Designing a nanobody against a DUF2218 domain-containing protein

An arginine projects from a helix of the target, a DUF2218 domain-containing protein from Actinomycetes, and the long CDR3 loop of the starting nanobody gathers around it. All structures and binding effects described here are computed, not measured.

Target sequence: MSSVSSVTTERPARYGKQLVGHLGRRAGGEWSAETESGWVQLGDMGRAELTAETDTLVLQVFGPDAETIERLEQVVGRHLVRFGAKDELAVAWVRDDGTPGTEQRFSDPEPVQAG

Starting nanobody: EVQLVESGGGLVQAGGSLRLFCAASGFTFSTFRMAWLRQAPGKRREWVADINGGGTTNYADSVKDRFTISRDNAKNTVSLQMNSLKPEDTAIYFCARDMLIGVPGSGEDLDWYDYWGQGTQVTVSS

In silico complex, binder last:
Amino acid sequence: MSSVSSVTTERPARYGKQLVGHLGRRAGGEWSAETESGWVQLGDMGRAELTAETDTLVLQVFGPDAETIERLEQVVGRHLVRFGAKDELAVAWVRDDGTPGTEQRFSDPEPVQAG
Amino acid sequence: EVQLVESGGGLVQAGGSLRLFCAASGFTFSTFRMAWLRQAPGKRREWVADINGGGTTNYADSVKDRFTISRDNAKNTVSLQMNSLKPEDTAIYFCARDMLIGVPGSGEDLDWYDYWGQGTQVTVSS
């Protein structure tokens, strides 16, 4: 199963490299400046692939089931919107069956959250 | 729906001890790394300790040898035994679930925790 998001930004390769570098430090990954693309192996859960295109960072996640795909979307999306908070980046995912996935946007991390 | 509920906080004199509990529900508890984090007034939330599904633990340097994290997979609970408490341990303590399975813990990077409890207050008086 997979899910994809196309994130509009003037700095797709910069964010892609930053995201792969950060996630890859924990989980393993590689960014290629030559192809402006990269990947992260997210343990036993699955894999993320990132490709910088003109004014767009393309994110894709691959996992075994819908519950895992949702978590992979959150891992990738939450980190990206934090890095891109000043650019107000937003991530919205579309599953491989065409249905909507999750969405991420930067929100102030208030110290107390119920639930 | 994932729920994490902390308990066991309170007021204690410096040098004393407290034990915190986190009751987990709504997910396969035994496979997830669980963490304790804390937030003192006016400060950023900081990582305290974590424990993976198999019982491997990690601690922040500031609490090492004073705090012990443990889990009971049969009861879906994670605990934090806090000994030799200091006034600087005063904070709201949060239980959190790590988003990833099968990789090392994140430590201080809070973006890796997808669910948090409401928190329990620990106050250490001098």

Residues are numbered sequentially along each chain, not by an antibody scheme. That arginine is target Arg26. Its neighbors in the site include more arginines (Arg71, Arg78, Arg82), histidines (His22, His79) and nonpolar residues (Leu23, Leu42, Val75). Each candidate carries mutations in the binder and is compared with its parent, the best design so far.

1. What does D98Y/D109N/D114N do to the complex? In CDR3, Asp98 forms a salt bridge with target Arg26, Asp109 pairs with target Arg82 and hydrogen-bonds to target His22, and Asp114 grazes target Arg71 and Arg78. The candidate ranks far lower than the parent and has no reliable pose. Removing three negative charges beside so many arginines probably costs attraction, although no single mutation can be blamed.

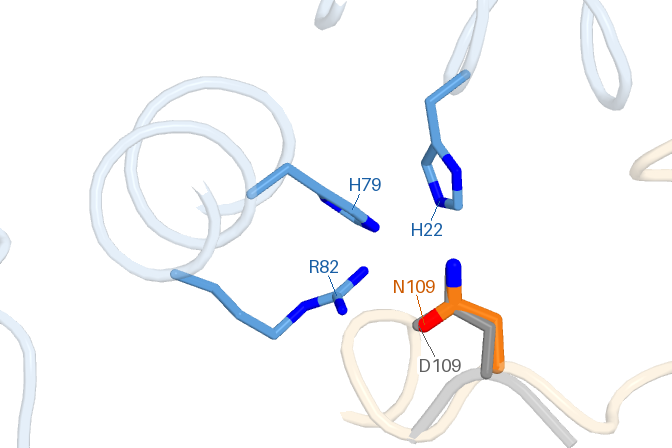
D109N is laid onto the parent's pose, with the old side chain gray, the new one orange, and target His22, His79 and Arg82 blue. Only one of the repeated predictions is pictured each time, with dashes for its possible hydrogen bonds; a bond that most other predictions lack is treated as absent in the text.

2. How does R97Q/D98H/S106N fare? Binder Arg97 sits near the like charge of target Arg71, while Asp98 pairs with target Arg26 and Ser106 rests against it, all from CDR3. The modelled interaction gets much weaker, and the binder's placement becomes uncertain. Losing the Asp98 salt bridge may outweigh any relief of repulsion, but the other mutations could also contribute.

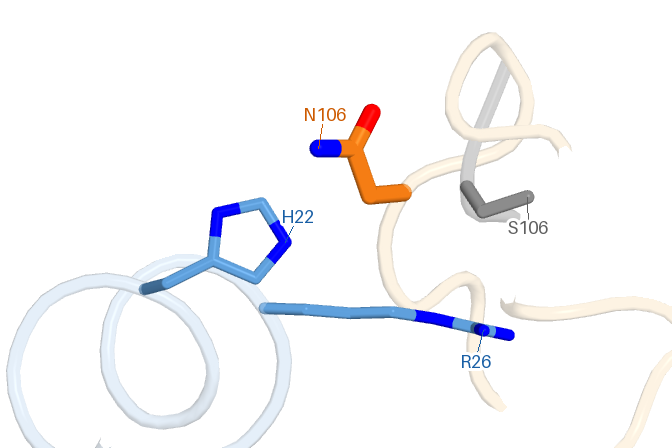
S106N is overlaid on the parent's pose beside target His22 and Arg26.

3. What if R97W alone replaces the positive charge near target Arg71 with a large aromatic group? This mutation is expected to hurt badly, so the starting design remains the parent. No dependable pose emerges to explain why. Tryptophan may be too bulky for the base of CDR3, or the binder's arginine may help to shape the loop.

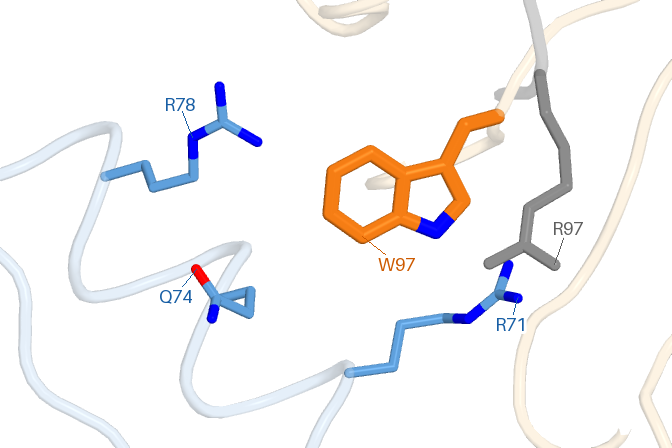
R97W is shown with target Arg71, Gln74 and Arg78.

4. What follows when M99A shortens a CDR3 side chain that lies against target Gln74 and Val75? The candidate ranks higher and becomes the parent. Ala99 makes a backbone hydrogen bond to target Arg71. Further along the loop, binder Asp109 now leans on target His79, and binder Asp111 on target Arg78. The small methyl group seems to let the loop settle against the helix, more than repaying the lost methionine contacts.

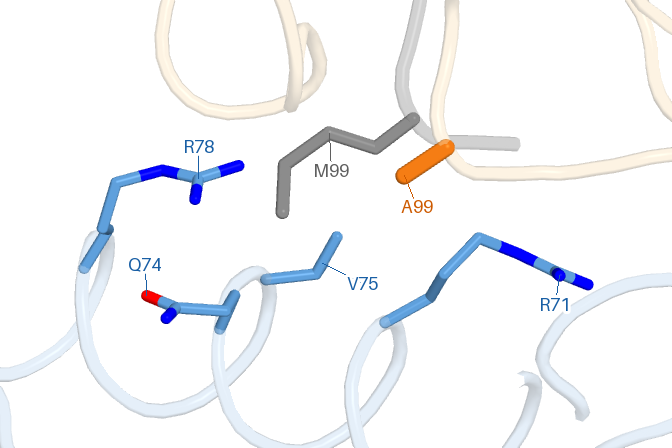
M99A appears beside target Arg71, Gln74, Val75 and Arg78.

5. Does T31S, which removes a methyl group from a CDR1 residue with no lasting target contact, change the prediction? The candidate scores about level with the parent, and Thr31 stays. Serine makes no lasting contact either, so the exchange of two small hydroxyl-bearing side chains probably goes unfelt at the interface.

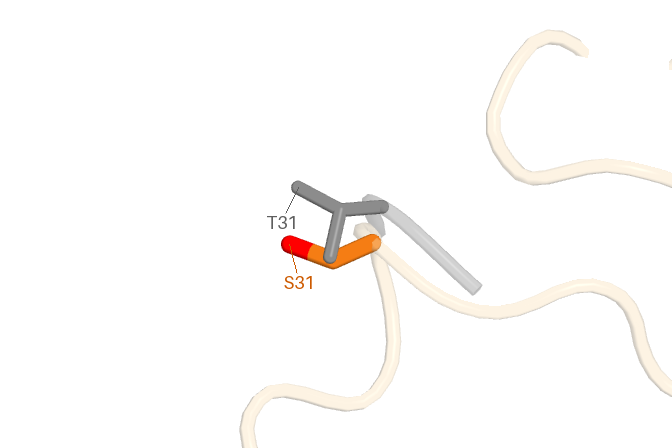
T31S is shown with no target residue near enough to draw.

6. What is the effect of G102K/D109E/L110D in CDR3? Gly102 brushes target Asp44, and binder Leu110 has no steady partner. Binder Asp109 hydrogen-bonds to target His22 and His79 and pairs with target Arg82. Together the mutations are predicted to destabilize the complex severely, leaving no trustworthy pose. Glutamate keeps the charge but may overreach this polar cluster, and replacing glycine may restrict the loop; the two explanations cannot be separated here.

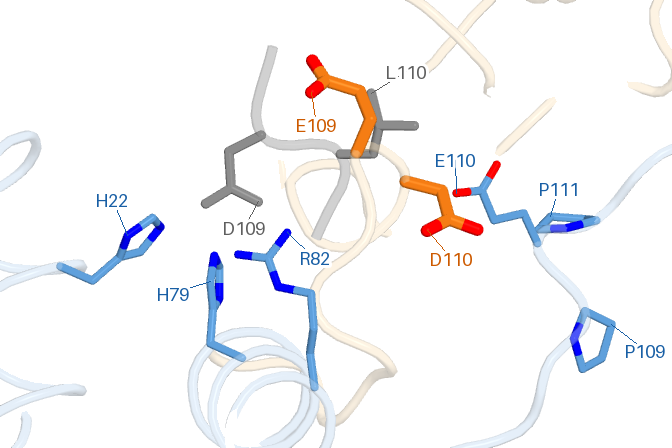
D109E and L110D are laid onto the parent's pose near target His22, His79, Arg82, Pro109, Glu110 and Pro111.

7. Where does R97A/V103A/L110Y rank? In the parent's CDR3, Arg97 is close to target Arg71, Val103 presses on target Arg26, and Leu110 has no steady contact. The candidate scores far below the parent, and its binding geometry is unresolved. Trimming valine may uncover part of target Arg26. This is also another replacement of binder Arg97 that goes with a large loss, which hints at a structural role without proving one.

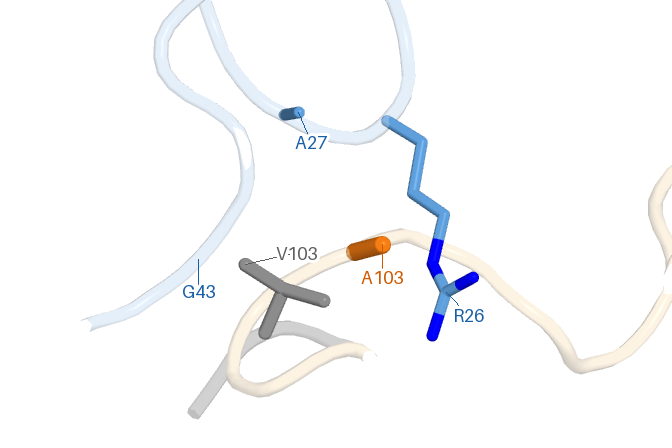
V103A is superimposed on the parent's pose with target Arg26, Ala27 and Gly43.

8. How does the complex respond to F32Q/S106Q/D111Y? Phe32 in CDR1 rests on target Arg71, and binder Ser106 on target Arg26. Asp111 in CDR3 contacts target Arg78, His79 and Arg82, with a backbone hydrogen bond to the first and a salt bridge to the last. The modelled interaction gets stronger, and all three mutations pass into the new parent. Gln32 hydrogen-bonds to target Arg71, Gln106 stays against target Arg26, and Tyr111 gives up those polar bonds but extends its packing to target Pro111. Target Arg71 also gains bonds to binder Asp98 and Asp114, framework Arg45 replaces binder Gln39 against target Val112, and binder Tyr113 loses its backbone bond to target Arg78. The broad tyrosine ring may be responsible, but this candidate alone cannot show that.

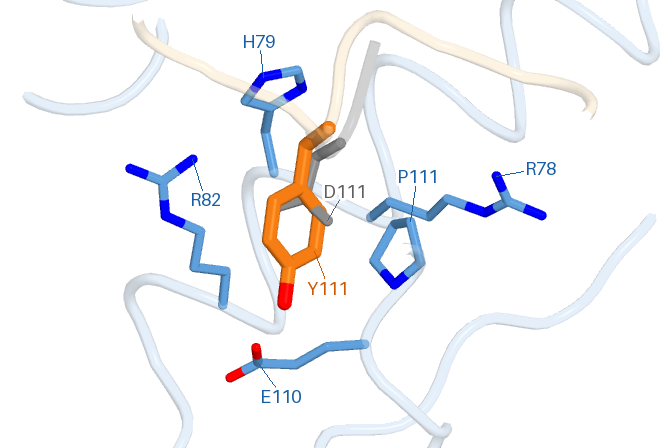
D111Y is shown among target Arg78, His79, Arg82, Glu110 and Pro111.

9. What happens when Y111D restores aspartate in place of the ring lying across target Arg78, His79, Arg82 and Pro111? The candidate ranks far lower, with no well-defined pose. This isolates binder Tyr111 as important alongside Gln32 and Gln106. Aspartate was compatible with a pose in earlier parents, so context matters, but here aromatic coverage appears to be worth more than a possible salt bridge.

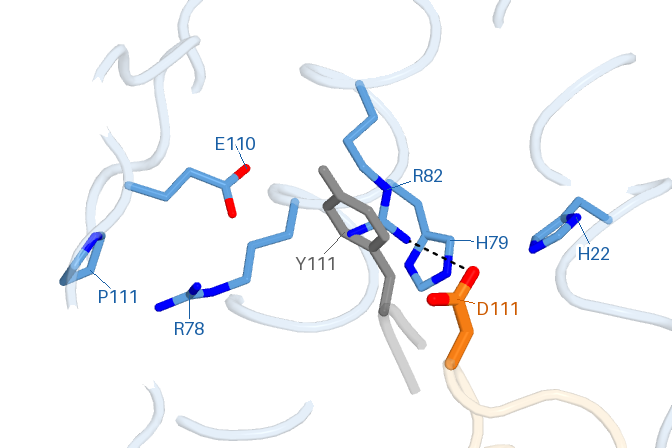
Y111D is drawn with target His22, Arg78, His79, Arg82, Glu110 and Pro111.

10. What happens when Q32F restores phenylalanine in place of the glutamine that hydrogen-bonds to target Arg71? The reversal is predicted to stabilize the complex, giving a new parent that carries M99A/S106Q/D111Y. Phe32 again lies against target Arg71, which loses its backbone hydrogen bond with binder Asp98 and its salt bridge with binder Asp114. An aromatic face can pack well against arginine, and here it may be worth more than polar bonds that must compete with water.

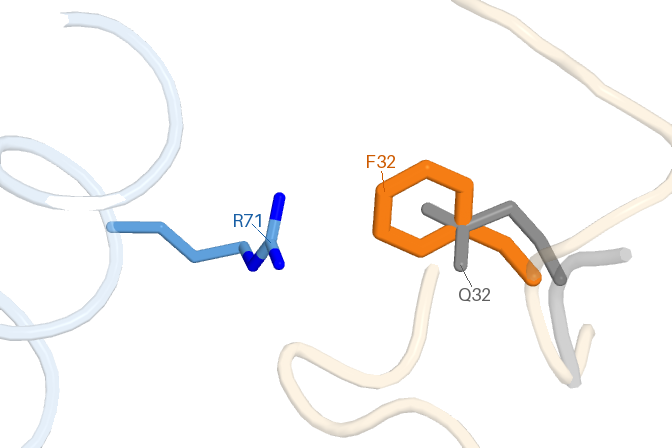
Q32F appears next to target Arg71.

11. How does R33Y/Q106L/Y113Q compare with the parent? Arg33 in CDR1 is near the like charge of target Arg26, binder Gln106 touches that same arginine, and Tyr113 in CDR3 only skims target Arg78. The combination is expected to hurt greatly, and the binder cannot be placed with confidence. The contacts do not explain so large a loss, though binder Arg33 or Tyr113 might support the loop from within.

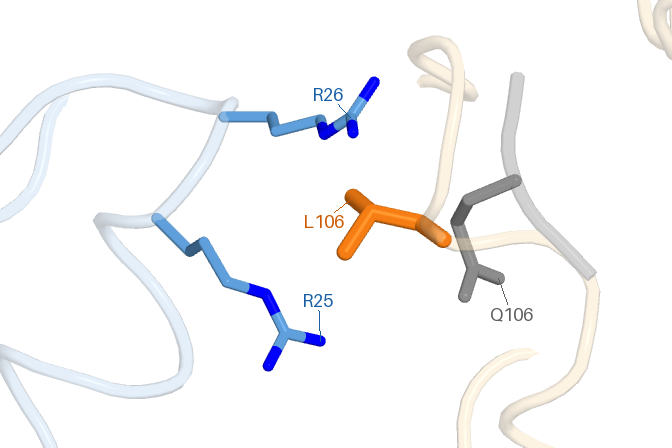
Q106L is shown beside target Arg25 and Arg26.

12. What does L100K do at a CDR3 position nestled against target Arg26 and Leu42? The modelled interaction becomes far weaker, and no convincing pose remains. The likely reason is that lysine removes a branched nonpolar surface suited to the target's leucine while bringing a positive charge up to its arginine.

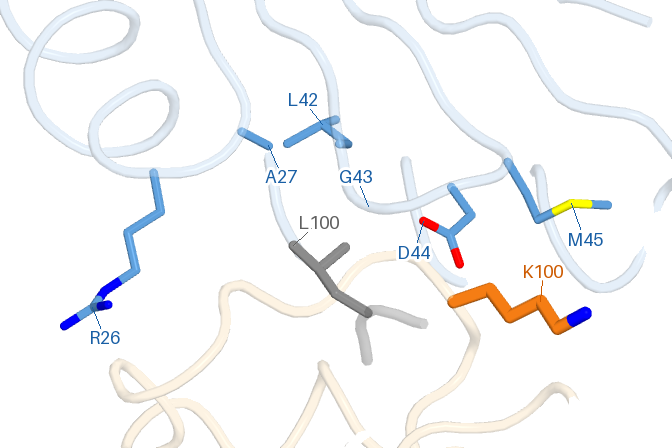
L100K is drawn with target Arg26, Ala27, Leu42, Gly43, Asp44 and Met45.

13. What comes of P104Y, at a CDR3 proline whose backbone hydrogen-bonds to target Arg26? The candidate scores below the parent. Tyr104 only grazes that arginine, and binder Gly105 takes over the backbone bond. Binder Leu100 and Gln106 lose their packing against target Arg26, as does binder Trp112 against target Leu42. Proline's rigidity probably holds the turn in a shape that serves several neighbors at once.

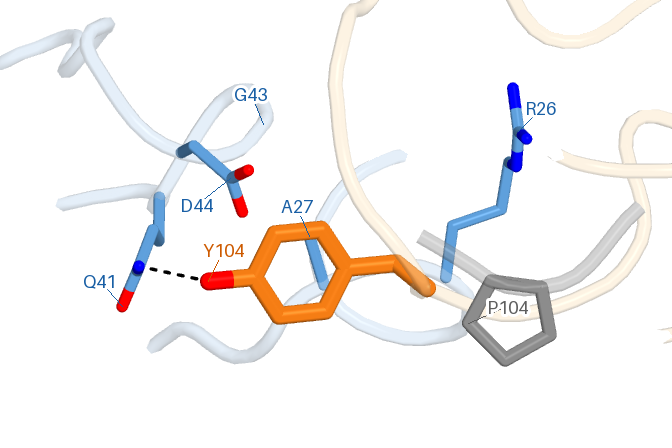
P104Y appears with target Arg26, Ala27, Gln41, Gly43 and Asp44.

14. What if D114W puts a large ring near the end of CDR3, where aspartate lightly touches target Arg71 and Arg78? This mutation is predicted to destabilize the complex greatly, and the pose is left in doubt. Such faint contacts hardly account for the result. The negative charge may offset the nearby arginines from a distance, or tryptophan may distort the base of the loop.

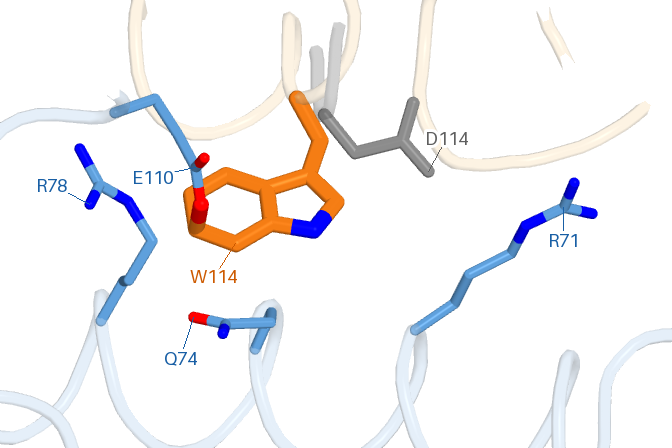
D114W is shown near target Arg71, Gln74, Arg78 and Glu110.

15. How does D98W fare, exchanging the salt bridge to target Arg26 for an aromatic side chain? It ranks far lower than the parent. Trp98 finds no steady contact, and the binder shifts: its Leu100 leaves target Arg26 for target Arg71, Leu72 and Val75, and its Ala99 loses the backbone bond to target Arg71. The salt bridge probably holds the loop in register, which fits the losses seen when tyrosine or histidine came with other mutations.

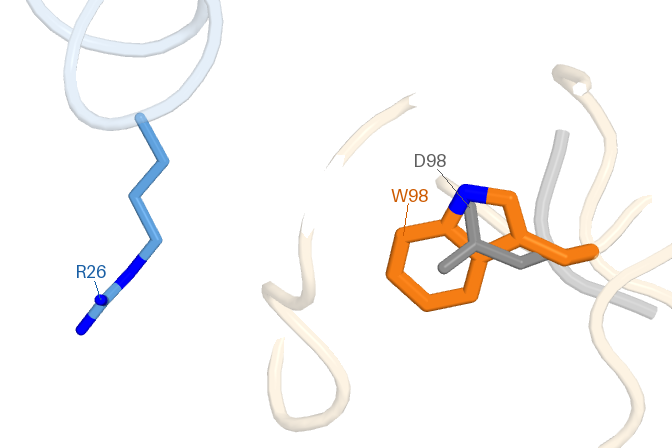
D98W is drawn beside target Arg26.

16. What does A99V change, adding two methyl groups where the binder's backbone bonds to target Arg71? The modelled interaction gets weaker, so alanine stays. Val99 lies against target Arg71 and Val75, but the hydrogen bond is gone. Like methionine, valine offers side-chain packing without that bond, suggesting that bulk here holds the backbone away from the target.

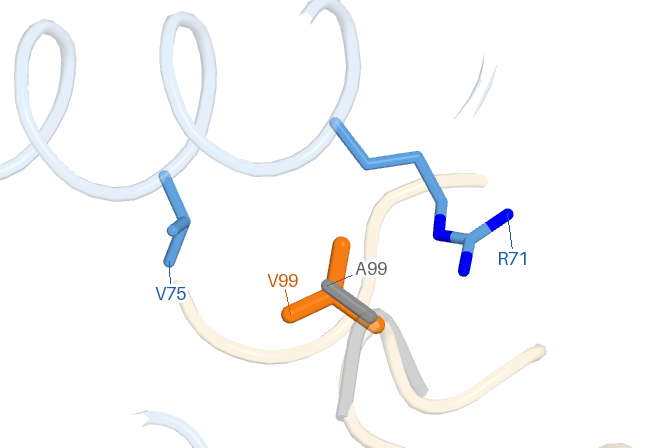
A99V appears with target Arg71 and Val75.

17. What results from Y111R, at the ring that covers target Arg78, His79, Arg82, Glu110 and Pro111? The candidate scores far below the parent and yields no reliable pose. Arginine could in principle pair with target Glu110, but it would also sit near two target arginines. Since aspartate also ranks far lower than tyrosine, loss of the ring is the likely common cause, perhaps compounded here by repulsion.

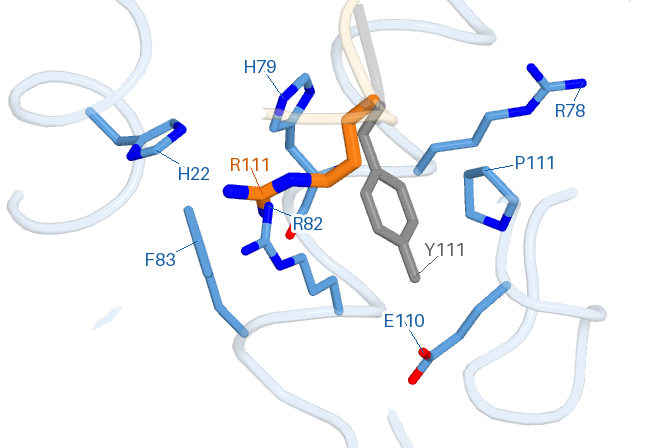
Y111R is laid onto the parent's pose among target His22, Arg78, His79, Arg82, Phe83, Glu110 and Pro111.

The best design overall is candidate 10, which differs from the start by M99A/S106Q/D111Y. It ranks far higher than the starting nanobody, and its interface is predicted with confidence.

Final nanobody: EVQLVESGGGLVQAGGSLRLFCAASGFTFSTFRMAWLRQAPGKRREWVADINGGGTTNYADSVKDRFTISRDNAKNTVSLQMNSLKPEDTAIYFCARDALIGVPGQGEDLYWYDYWGQGTQVTVSS

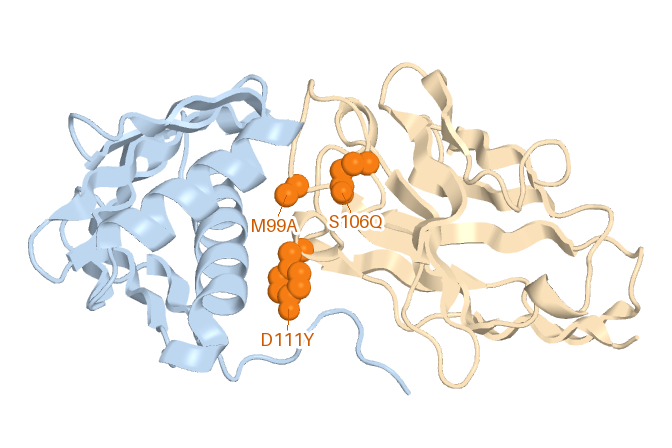
The whole final complex is shown with the target pale blue, the binder pale orange, and the side chains that differ from the start as orange spheres.

The predictions favor a CDR3 that surrounds target Arg26 with an aspartate at binder position 98, a nonpolar leucine at 100 and a proline at 104. Binder Val103 and Gln106 add packing, although neither is tested alone. Binder Trp112, never mutated, spans target Leu23, Arg26, Leu42, Val75 and His79.

Along the target helix from Arg71 to Arg82, the predictions favor a small residue at binder position 99 and aromatic rings at 32 and 111. Binder Asp109 links target His22, His79 and Arg82 and seems worth keeping, though it is only changed in combination. At the edge of the modelled site, framework Arg45 and Trp116 join binder Leu110 against the target loop bearing Pro111 and Val112.

The changes to avoid, by these predictions, are positive charge at binder position 100 or 111, extra bulk at 99, tyrosine at 104, and tryptophan at 97, 98 or 114. Binder Arg33 and Arg97 also call for caution: both sit near target arginines, yet every candidate that replaces either ranks far lower.